# Stepwise mutation of a minibinder against thymidylate kinase

The target is thymidylate kinase from Clostridia.

Target sequence: MSKFIVFEGLDGSGKGTQIRLLCEEFKRRGEAFQQTAEPTFSVTGGAIRDALNGNHPRHPAELAALFLTDRIYHNTGKFDGIELLLSQGKHVICDRYYYSSFAYQGTGCDMQWVMEMNLNCPNIRKPDLCIYLDVDPQRSKARVDGANKSLEIFEQDIAQITAIRNKFMKAFELLGERETIVLIDADRPVDEVAADVWDAVKRIL

Starting binder: MTSEEIKELLARKHNKKAKGEIEITDDDGETYWINFVEADGKWFAIRYGSMEALAAEVTEEQAKELIKKYR

Computed backbone of the complex, before any changes:
Amino acid sequence: MSKFIVFEGLDGSGKGTQIRLLCEEFKRRGEAFQQTAEPTFSVTGGAIRDALNGNHPRHPAELAALFLTDRIYHNTGKFDGIELLLSQGKHVICDRYYYSSFAYQGTGCDMQWVMEMNLNCPNIRKPDLCIYLDVDPQRSKARVDGANKSLEIFEQDIAQITAIRNKFMKAFELLGERETIVLIDADRPVDEVAADVWDAVKRIL
Amino acid sequence: MTSEEIKELLARKHNKKAKGEIEITDDDGETYWINFVEADGKWFAIRYGSMEALAAEVTEEQAKELIKKYR
């Protein structure tokens, strides 16, 4: 039976690498799957990017609603939506989902409100598994700053990174048994993290 | 200026001009973008991914060099 799997984590947590390795494992097994990500490349995803890039900044509540709208499209899209892909027998591997909204938009807005509008929406599918790649905020900062070092322009605030991680943890606590969430220590070698990712995934296959 | 002060300033400016955008893929294969914006003779860089943005003041020369390099 096809599964809806979400990857979450701070920037610099290795989500891209771990998603690629999981997809390679599915290929080796002959499992049908499709990668996807949020925000989508739809009109609403474009509006989100336009808000983030500084061209048309939005009120935090407006941004939270744009992510919700984009997520509804992501679920219900008639050509490549999550529901369609699952109905075709494909596993869906999604880079970020409403857990990111709870953490990131739950900082600029009331977190309970952000959670309620997503969790109470009948058109937003609950994942079968959320894999959270947990990295220390200082390591997250070092990896992101390292990616910027050739540019020498940007510096992340460790307190802000820590606050976002704490919001993820608060969201997971509030979700309780409603969601299947596996926290994986991602401050380890790539292959050790990948083994733990596969162990979590195979338990739901 | 701090990233937050720049973002607040840009939210209030009506005459911002987009000057170009570059795409960068980090060692982990994750993509982020840097958008360059000019307002009132000052140039800013906004690095953004999927969820949030960082802003910094840059010179016109820095912006043009980066756009050229990563084009």
């Amino acid at each position: 039976m096809s599964k809806f799997i979400v990857f979450e984590g701070l920037d610099g947590s290795g989500k891209g690498t771990q998603i690629r390795l999981l997809c390679e494992e599915f290929k080796r097994r002959g499992e049908a799957f499709q990668q996807t990500a949020e925000p989508t490349f739809s009109v609403t995803g474009g509006a989100i990017r336009d808000a983030l890039n500084g061209n048309h900044p939005r009120h935090p509540a407006e941004l939270a609603a744009l992510f919700l709208t984009d997520r509804i499209y992501h679920n219900t899209g008639k050509f490549d939506g999550i529901e369609l892909l699952l109905s075709q027998g494909k596993h869906v591997i999604c880079d970020r989902y409403y857990y990111s909204s709870f953490a990131y938009q739950g900082t600029g807005c009331d977190m309970q409100w952000v959670m309620e509008m997503n969790l109470n929406c009948p058109n937003i599918r609950k994942p079968d598994l959320c894999i959270y790649l947990d990295v220390d905020p200082q390591r997250s900062k070092a990896r992101v700053d390292g990616a910027n070092k050739s540019l020498e322009i940007f510096e992340q605030d460790i307190a802000q990174i820590t606050a976002i991680r704490n919001k993820f943890m608060k969201a997971f606590e509030l979700l309780g048994e409603r969601e299947t969430i596996v926290l994986i220590d991602a401050d380890r070698p790539v292959d050790e993290v990948a083994a733990d990712v596969w162990d979590a995934v195979k338990r739901i296959l | 200026m701090t990233s937050e002060e720049i973002k607040e300033l840009l939210a209030r400016k009506h005459n911002k001009k987009a000057k170009g955008e570059i795409e960068i893929t980090d060692d982990d294969g994750e993509t982020y973008w840097i958008n360059f914006v000019e307002a009132d003779g000052k140039w800013f860089a906004i690095r953004y991914g999927s969820m949030e943005a960082l802003a910094a003041e840059v010179t016109e020369e820095q912006a043009k060099e980066l756009i050229k390099k990563y084009r």

All structures and outcomes come from comparing computed models of the complex, not from measurement.

## 1. I34V/A45W

Binder residues Ile34 (strand 2) and Ala45 (strand 3) both rest against target Phe154. The double mutant ranks far below its parent, the starting design, and is dropped. No reliable binding arrangement emerges; tryptophan may be too large for the space beside Phe154.

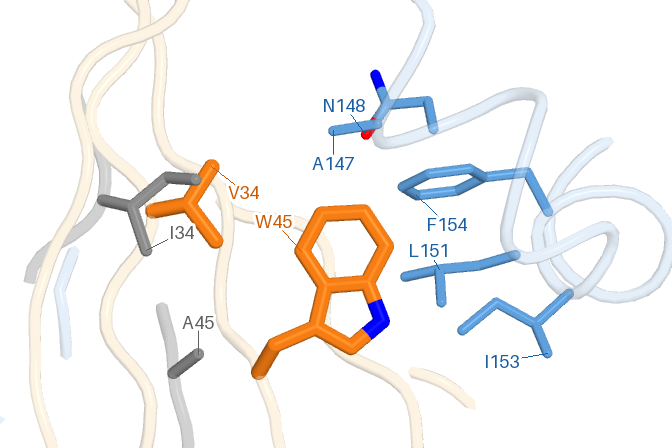
I34V/A45W near target Leu151, Ile153 and Phe154, with old side chains gray, new ones orange and target residues blue. In every panel, a dashed line is a polar contact in that particular model; the text goes by what most predictions agree on, which may be fewer bonds.

## 2. Y32H/S50R

Tyr32 (strand 2) hydrogen-bonds to target Asn148 and the Ala147 backbone, and loop residue Ser50 to target Arg96. Computed binding is essentially unchanged, so the parent stays. His32 bonds to target Asp11, while Arg50 forms a salt bridge with target Asp95 but approaches the positive Lys15 and Arg96. Gains and losses may cancel.

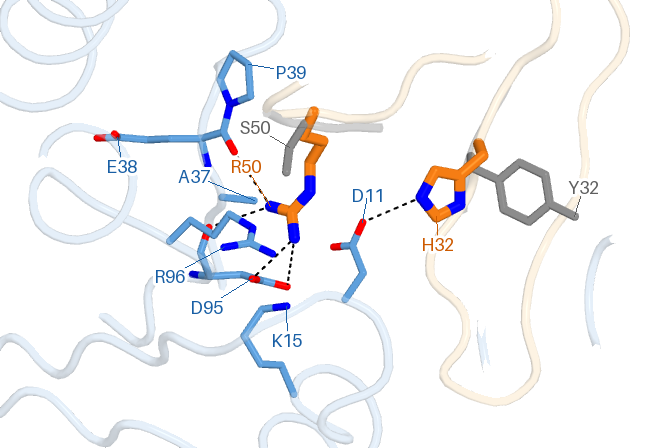
Y32H/S50R with target Asp11, Lys15, Asp95 and Arg96.

## 3. K16A/I46V

Loop residue Lys16 lies against target Asn55, and Ile46 (strand 3) against target Asn53. The variant ranks level with the parent and is not adopted. Ala16 loses its contact while Val46 still meets Asn53, suggesting that the lysine contributes little.

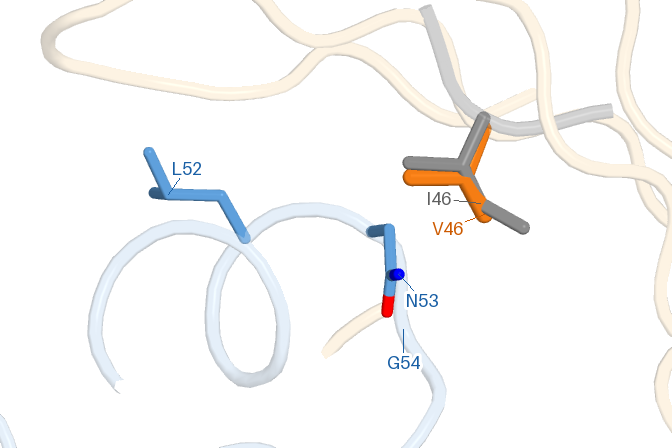
I46V beside target Leu52, Asn53 and Gly54.

## 4. I24L/N35G/A56K

Ile24 (strand 1) grazes target Leu151, Asn35 (strand 2) hydrogen-bonds to target Asn55 and the Asn53 backbone, and Ala56 (strand 4) contacts target Ile153 and Phe154. The calculation strongly disfavors this step. Leu24 sits against Leu151 and Lys56 bonds to the Ile153 backbone, but Gly35 makes no lasting contact. Losing the asparagine's bonds is a plausible cause, though not an isolated one.

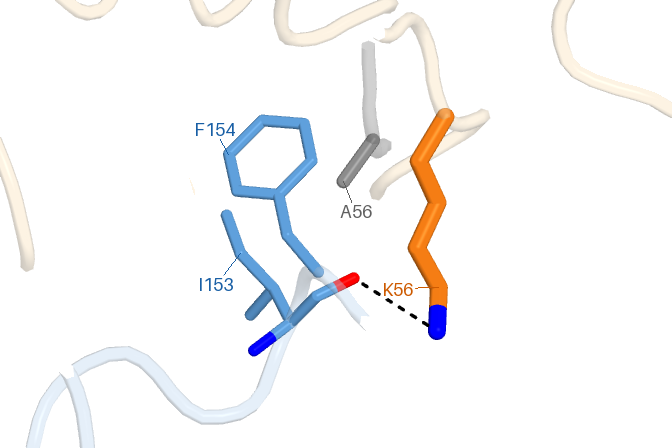
A56K beside target Ile153 and Phe154.

## 5. N35T/I46L

Binder Asn35 and Ile46 both contact target Asn53, with Asn35 also bonding to target Asn55. Computed binding goes down sharply. Thr35 and Leu46 only skim the target, which suggests that this patch needs both the amide's hydrogen bonds and a closely fitting neighbor.

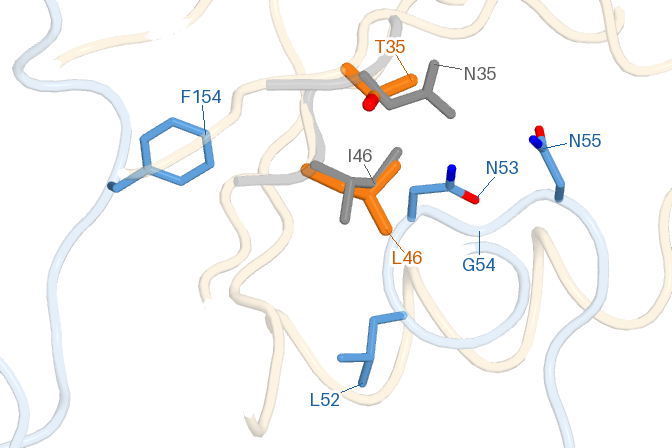
N35T/I46L with target Asn53, Gly54 and Asn55.

## 6. Y48M/V58I

Tyr48 (strand 3) lies across target Arg49, Leu52 and Asn53, and loop residue Val58 meets target Ile153. The pair underperforms in silico. Both new side chains keep those partners, but binder Asn35 and Tyr32 lose their bonds to the target backbone. Flexible methionine may brace the interface less well than a ring.

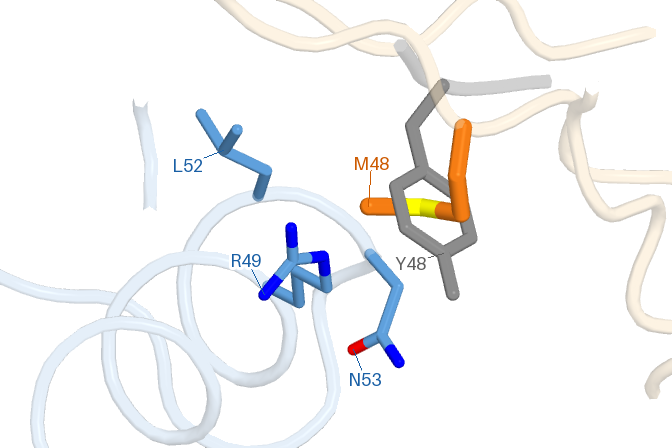
Y48M beside target Arg49, Leu52 and Asn53.

## 7. I24R/E52P

Ile24 brushes target Leu151, while loop residue Glu52 contacts target Tyr104 near the similarly charged Asp11. These mutations are predicted to destabilize the complex greatly. Arg24 remains peripheral and Pro52 still meets Tyr104, but binder Ser50 loses its bond to target Arg96. Proline may distort the loop, and arginine may suit the nonpolar Leu151 poorly.

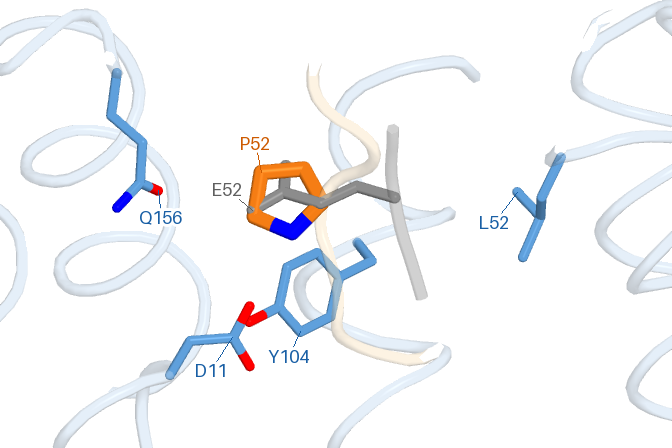
E52P with target Asp11 and Tyr104.

## 8. A18V/I46Q/E52W

Ala18 (strand 1) lightly contacts target Asn55, Ile46 meets target Asn53, and Glu52 meets target Tyr104. The variant ranks lower. Trp52 bonds to target Asp11 and spreads across Tyr104, Gln160, Ile161 and Ile164, yet Gln46 loosens against Asn53 and Val18 disengages. Binder Glu30 also loses its salt bridge to target Lys15. These losses may outweigh the added surface.

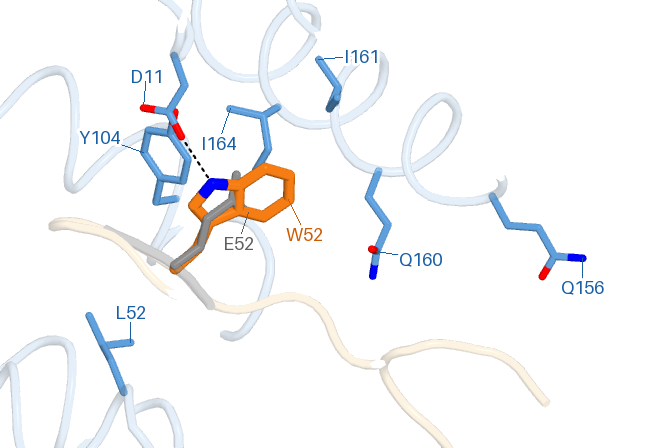
E52W among target Asp11, Tyr104, Gln160, Ile161 and Ile164.

## 9. Y32Q/S50A

Tyr32 supplies hydrogen bonds to target Ala147 and Asn148, and Ser50 bonds to target Arg96. This variant outperforms the parent in silico and replaces it. Both new residues touch the target only lightly, but binder Ile34, Lys69 and Tyr70 gain contacts with target Leu151, Ser150 and Asn148, respectively. The binder may settle more favorably, although neither mutation can be credited alone.

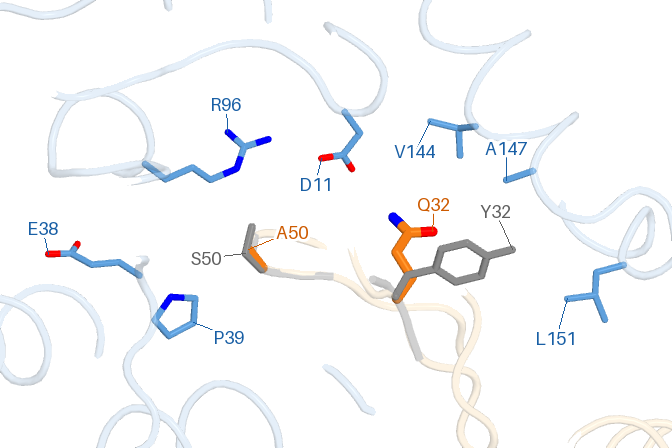
Y32Q/S50A with target Asp11, Arg96 and Ala147.

## 10. I24L/A45L/E52M

In the new parent, Ile24, Ala45 and Glu52 sit against target Leu151, Phe154 and Tyr104, respectively. Computed binding goes down. Leu45 and Met52 keep their partners, but Leu24 loosens and binder Ile34 loses Phe154. As in step 1, a larger residue at position 45 may crowd that ring.

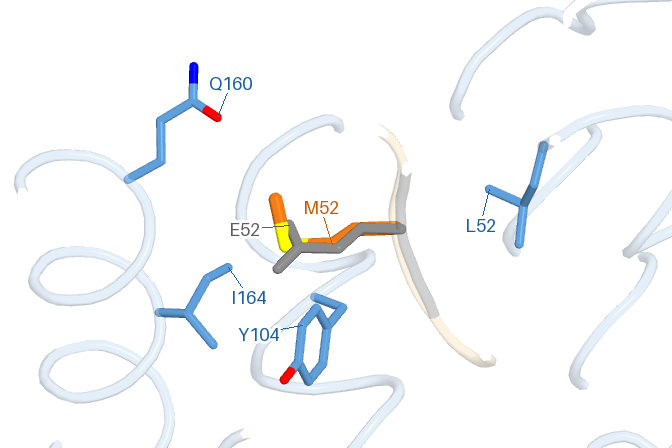
E52M with target Tyr104, Gln160 and Ile164.

## 11. K13E/R47L/E52D

Loop residue Lys13 has no persistent partner, Arg47 (strand 3) lies against target Phe154, and Glu52 against target Tyr104. The calculation favors the triple mutant, which becomes the parent. Leu47 contacts both Leu151 and Phe154 of the target, Glu13 stays uninvolved, and Asp52 keeps the glutamate's neighbors. A better hydrophobic match at position 47 is the likeliest explanation, though that mutation is not tested separately.

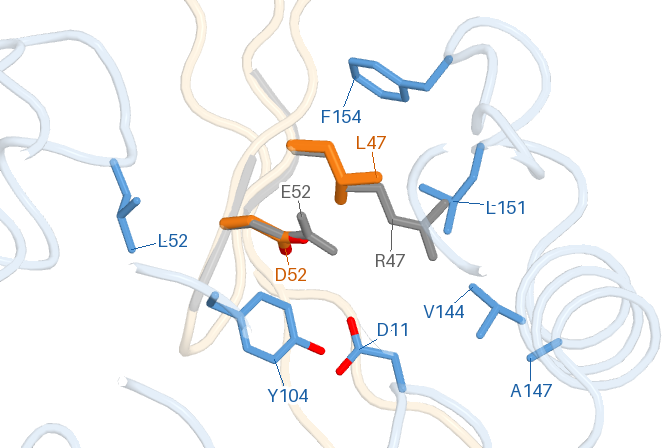
R47L/E52D with target Asp11, Tyr104, Leu151 and Phe154.

## 12. K7R/D28S

Lys7 (helix 1) grazes target Pro57, while loop residue Asp28 hydrogen-bonds to target Thr17 and forms a salt bridge with Arg143. The mutant ranks lower. Arg7 remains marginal, and Ser28 only brushes Thr17, so the missing carboxylate probably explains the decline.

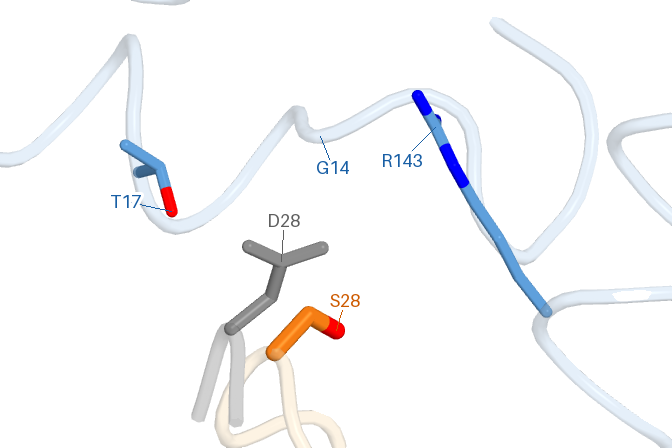
D28S near target Gly14, Thr17 and Arg143.

## 13. A11K/Y48F/L54I

Ala11 (helix 1) meets target Pro57, Tyr48 covers target Arg49, Leu52 and Asn53, and Leu54 (strand 4) contacts target Phe154 and Gln156. The combination underperforms badly in silico. Lys11 and Ile54 retain their partners, but Phe48 loses Arg49, and binder Lys16 and Asn35 release target Asn55. Small shape changes may unsettle this polar patch, but the responsible mutation is unclear.

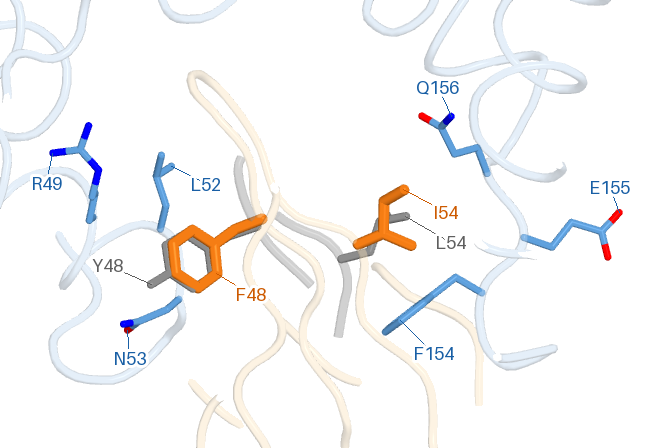
Y48F/L54I with target Arg49, Asn53, Phe154 and Gln156.

## 14. A11T/E30K/M51V

Ala11 touches target Pro57, Glu30 (strand 2) pairs with target Lys15, and loop residue Met51 nestles among target Phe67, Arg96, Ser100 and Tyr104. This step is predicted to destabilize the complex. Thr11 loosens, Lys30 pairs with target Asp95 instead, and Val51 misses Ser100. The shorter reach may contribute, as may the lost salt bridge between binder Asp28 and target Arg143.

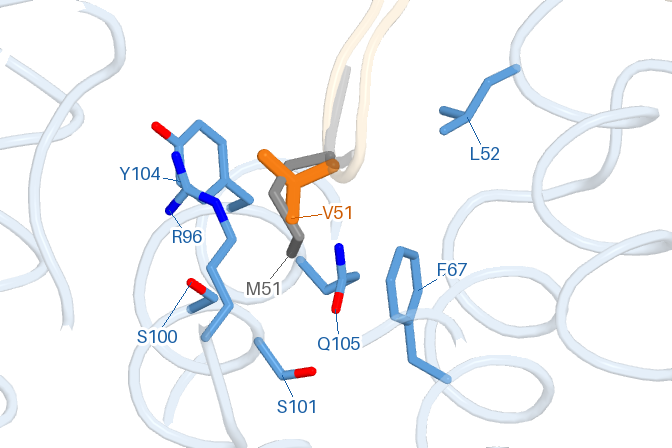
M51V among target Phe67, Arg96, Ser100 and Tyr104.

## 15. I46R/A55V/V58Y

Ile46 rests on target Asn53, while Ala55 (strand 4) and Val58 just reach target Phe154 and Ile153, respectively. Computed binding falls steeply. Arg46 and Tyr58 add contacts and Val55 stays marginal, but binder Ala11, Lys16 and Asn35 lose packing along the target stretch from Asn53 to Pro57. The added bulk may push that edge away.

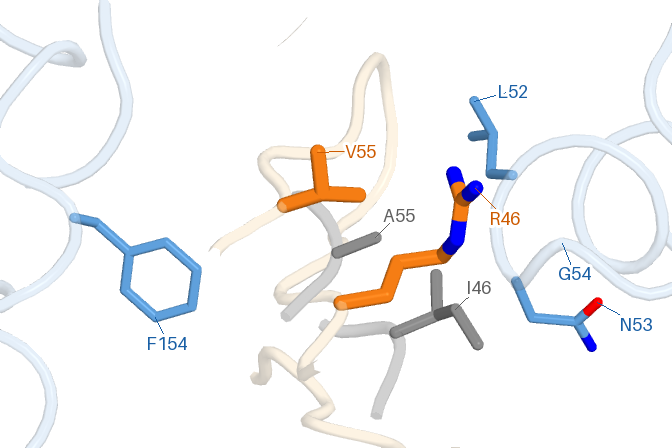
I46R/A55V with target Asn53, Gly54 and Phe154.

## 16. L10F/I46V

Leu10 (helix 1) skims target Gly54 and Pro57, and Ile46 contacts target Asn53. The calculation shows no clear preference, so the parent is retained. Phe10 settles against Gly54 without evident benefit. Val46 again preserves its contact, suggesting that either β-branched hydrophobic residue fits here.

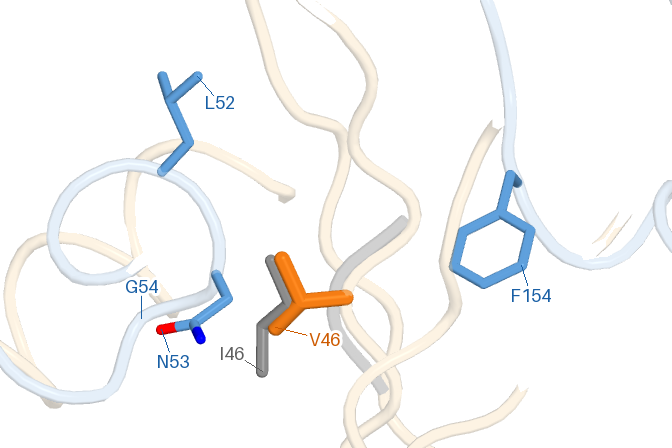
I46V near target Asn53, Gly54 and Phe154.

## 17. L10A/L54F

Leu10 lies at the edge of target Gly54 and Pro57, while Leu54 fits against target Phe154 and Gln156. The variant ranks much lower. Ala10 disengages, and Phe54 keeps Gln156 but loses Phe154. Together with step 13, this suggests that leucine's shape matters, although both steps include other mutations.

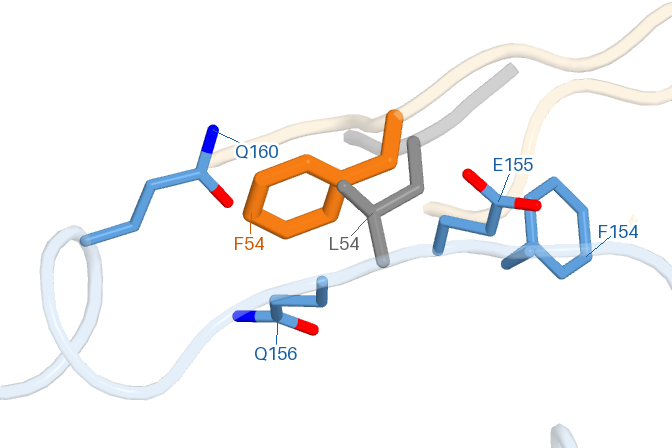
L54F beside target Phe154 and Gln156.

## 18. L10Y/A53I

Leu10 makes glancing contact with target Gly54 and Pro57, as does Ala53 (strand 4) with target Leu52. The pair is heavily disfavored by the calculation. The binder cannot be placed reliably, so contacts offer no explanation. Since phenylalanine is tolerated at position 10, crowding by Ile53 seems the likelier cause.

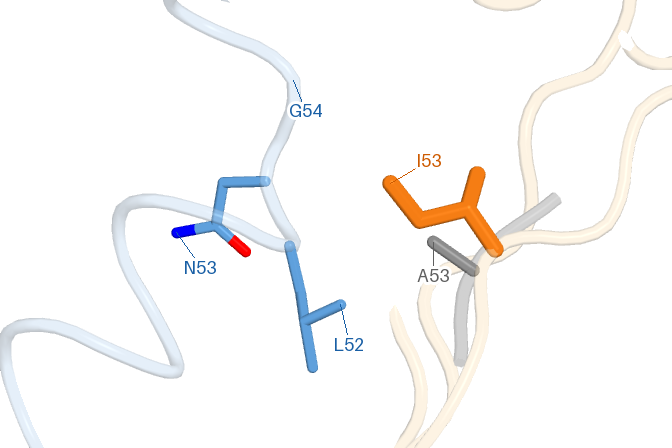
A53I near target Leu52, Asn53 and Gly54.

## The final design and what the target favors

The best design carries Y32Q/S50A from step 9 and K13E/R47L/E52D from step 11. It ranks far higher than the start, and its interface is predicted with confidence.

Final binder: MTSEEIKELLAREHNKKAKGEIEITDDDGETQWINFVEADGKWFAILYGAMDALAAEVTEEQAKELIKKYR

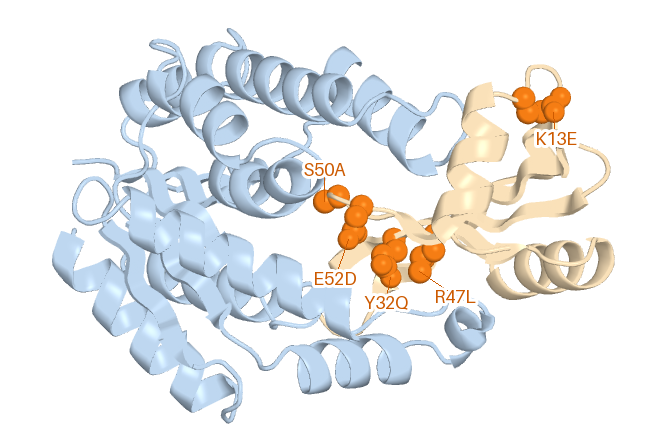
The final complex, with the target pale blue, the binder pale orange and mutated side chains as orange spheres.

The predictions favor a compact hydrophobic surface around target Phe154 and Leu151, built from binder Ile34, Ala45, Leu47, Leu54 and Ala56. Around target Asn53, they favor the binder's hydrogen-bonding Asn35, its Tyr48, and isoleucine or valine at position 46. In the binder's loops, the preferred design has a long Met51 reaching target Phe67 and Tyr104, flanked by small Ala50 and acidic Asp52, and an Asp28 carboxylate facing target Thr17 and Arg143.

The calculations disfavor variants that enlarge binder Ala45 or Ala53, reshape Leu54 or Tyr48, shorten Met51, or remove the polar groups of Asp28 and Asn35. Because mutations are tested in groups, these preferences remain inferences. Extra contacts from bulky residues do not reliably raise predicted binding, particularly when established contacts are lost elsewhere.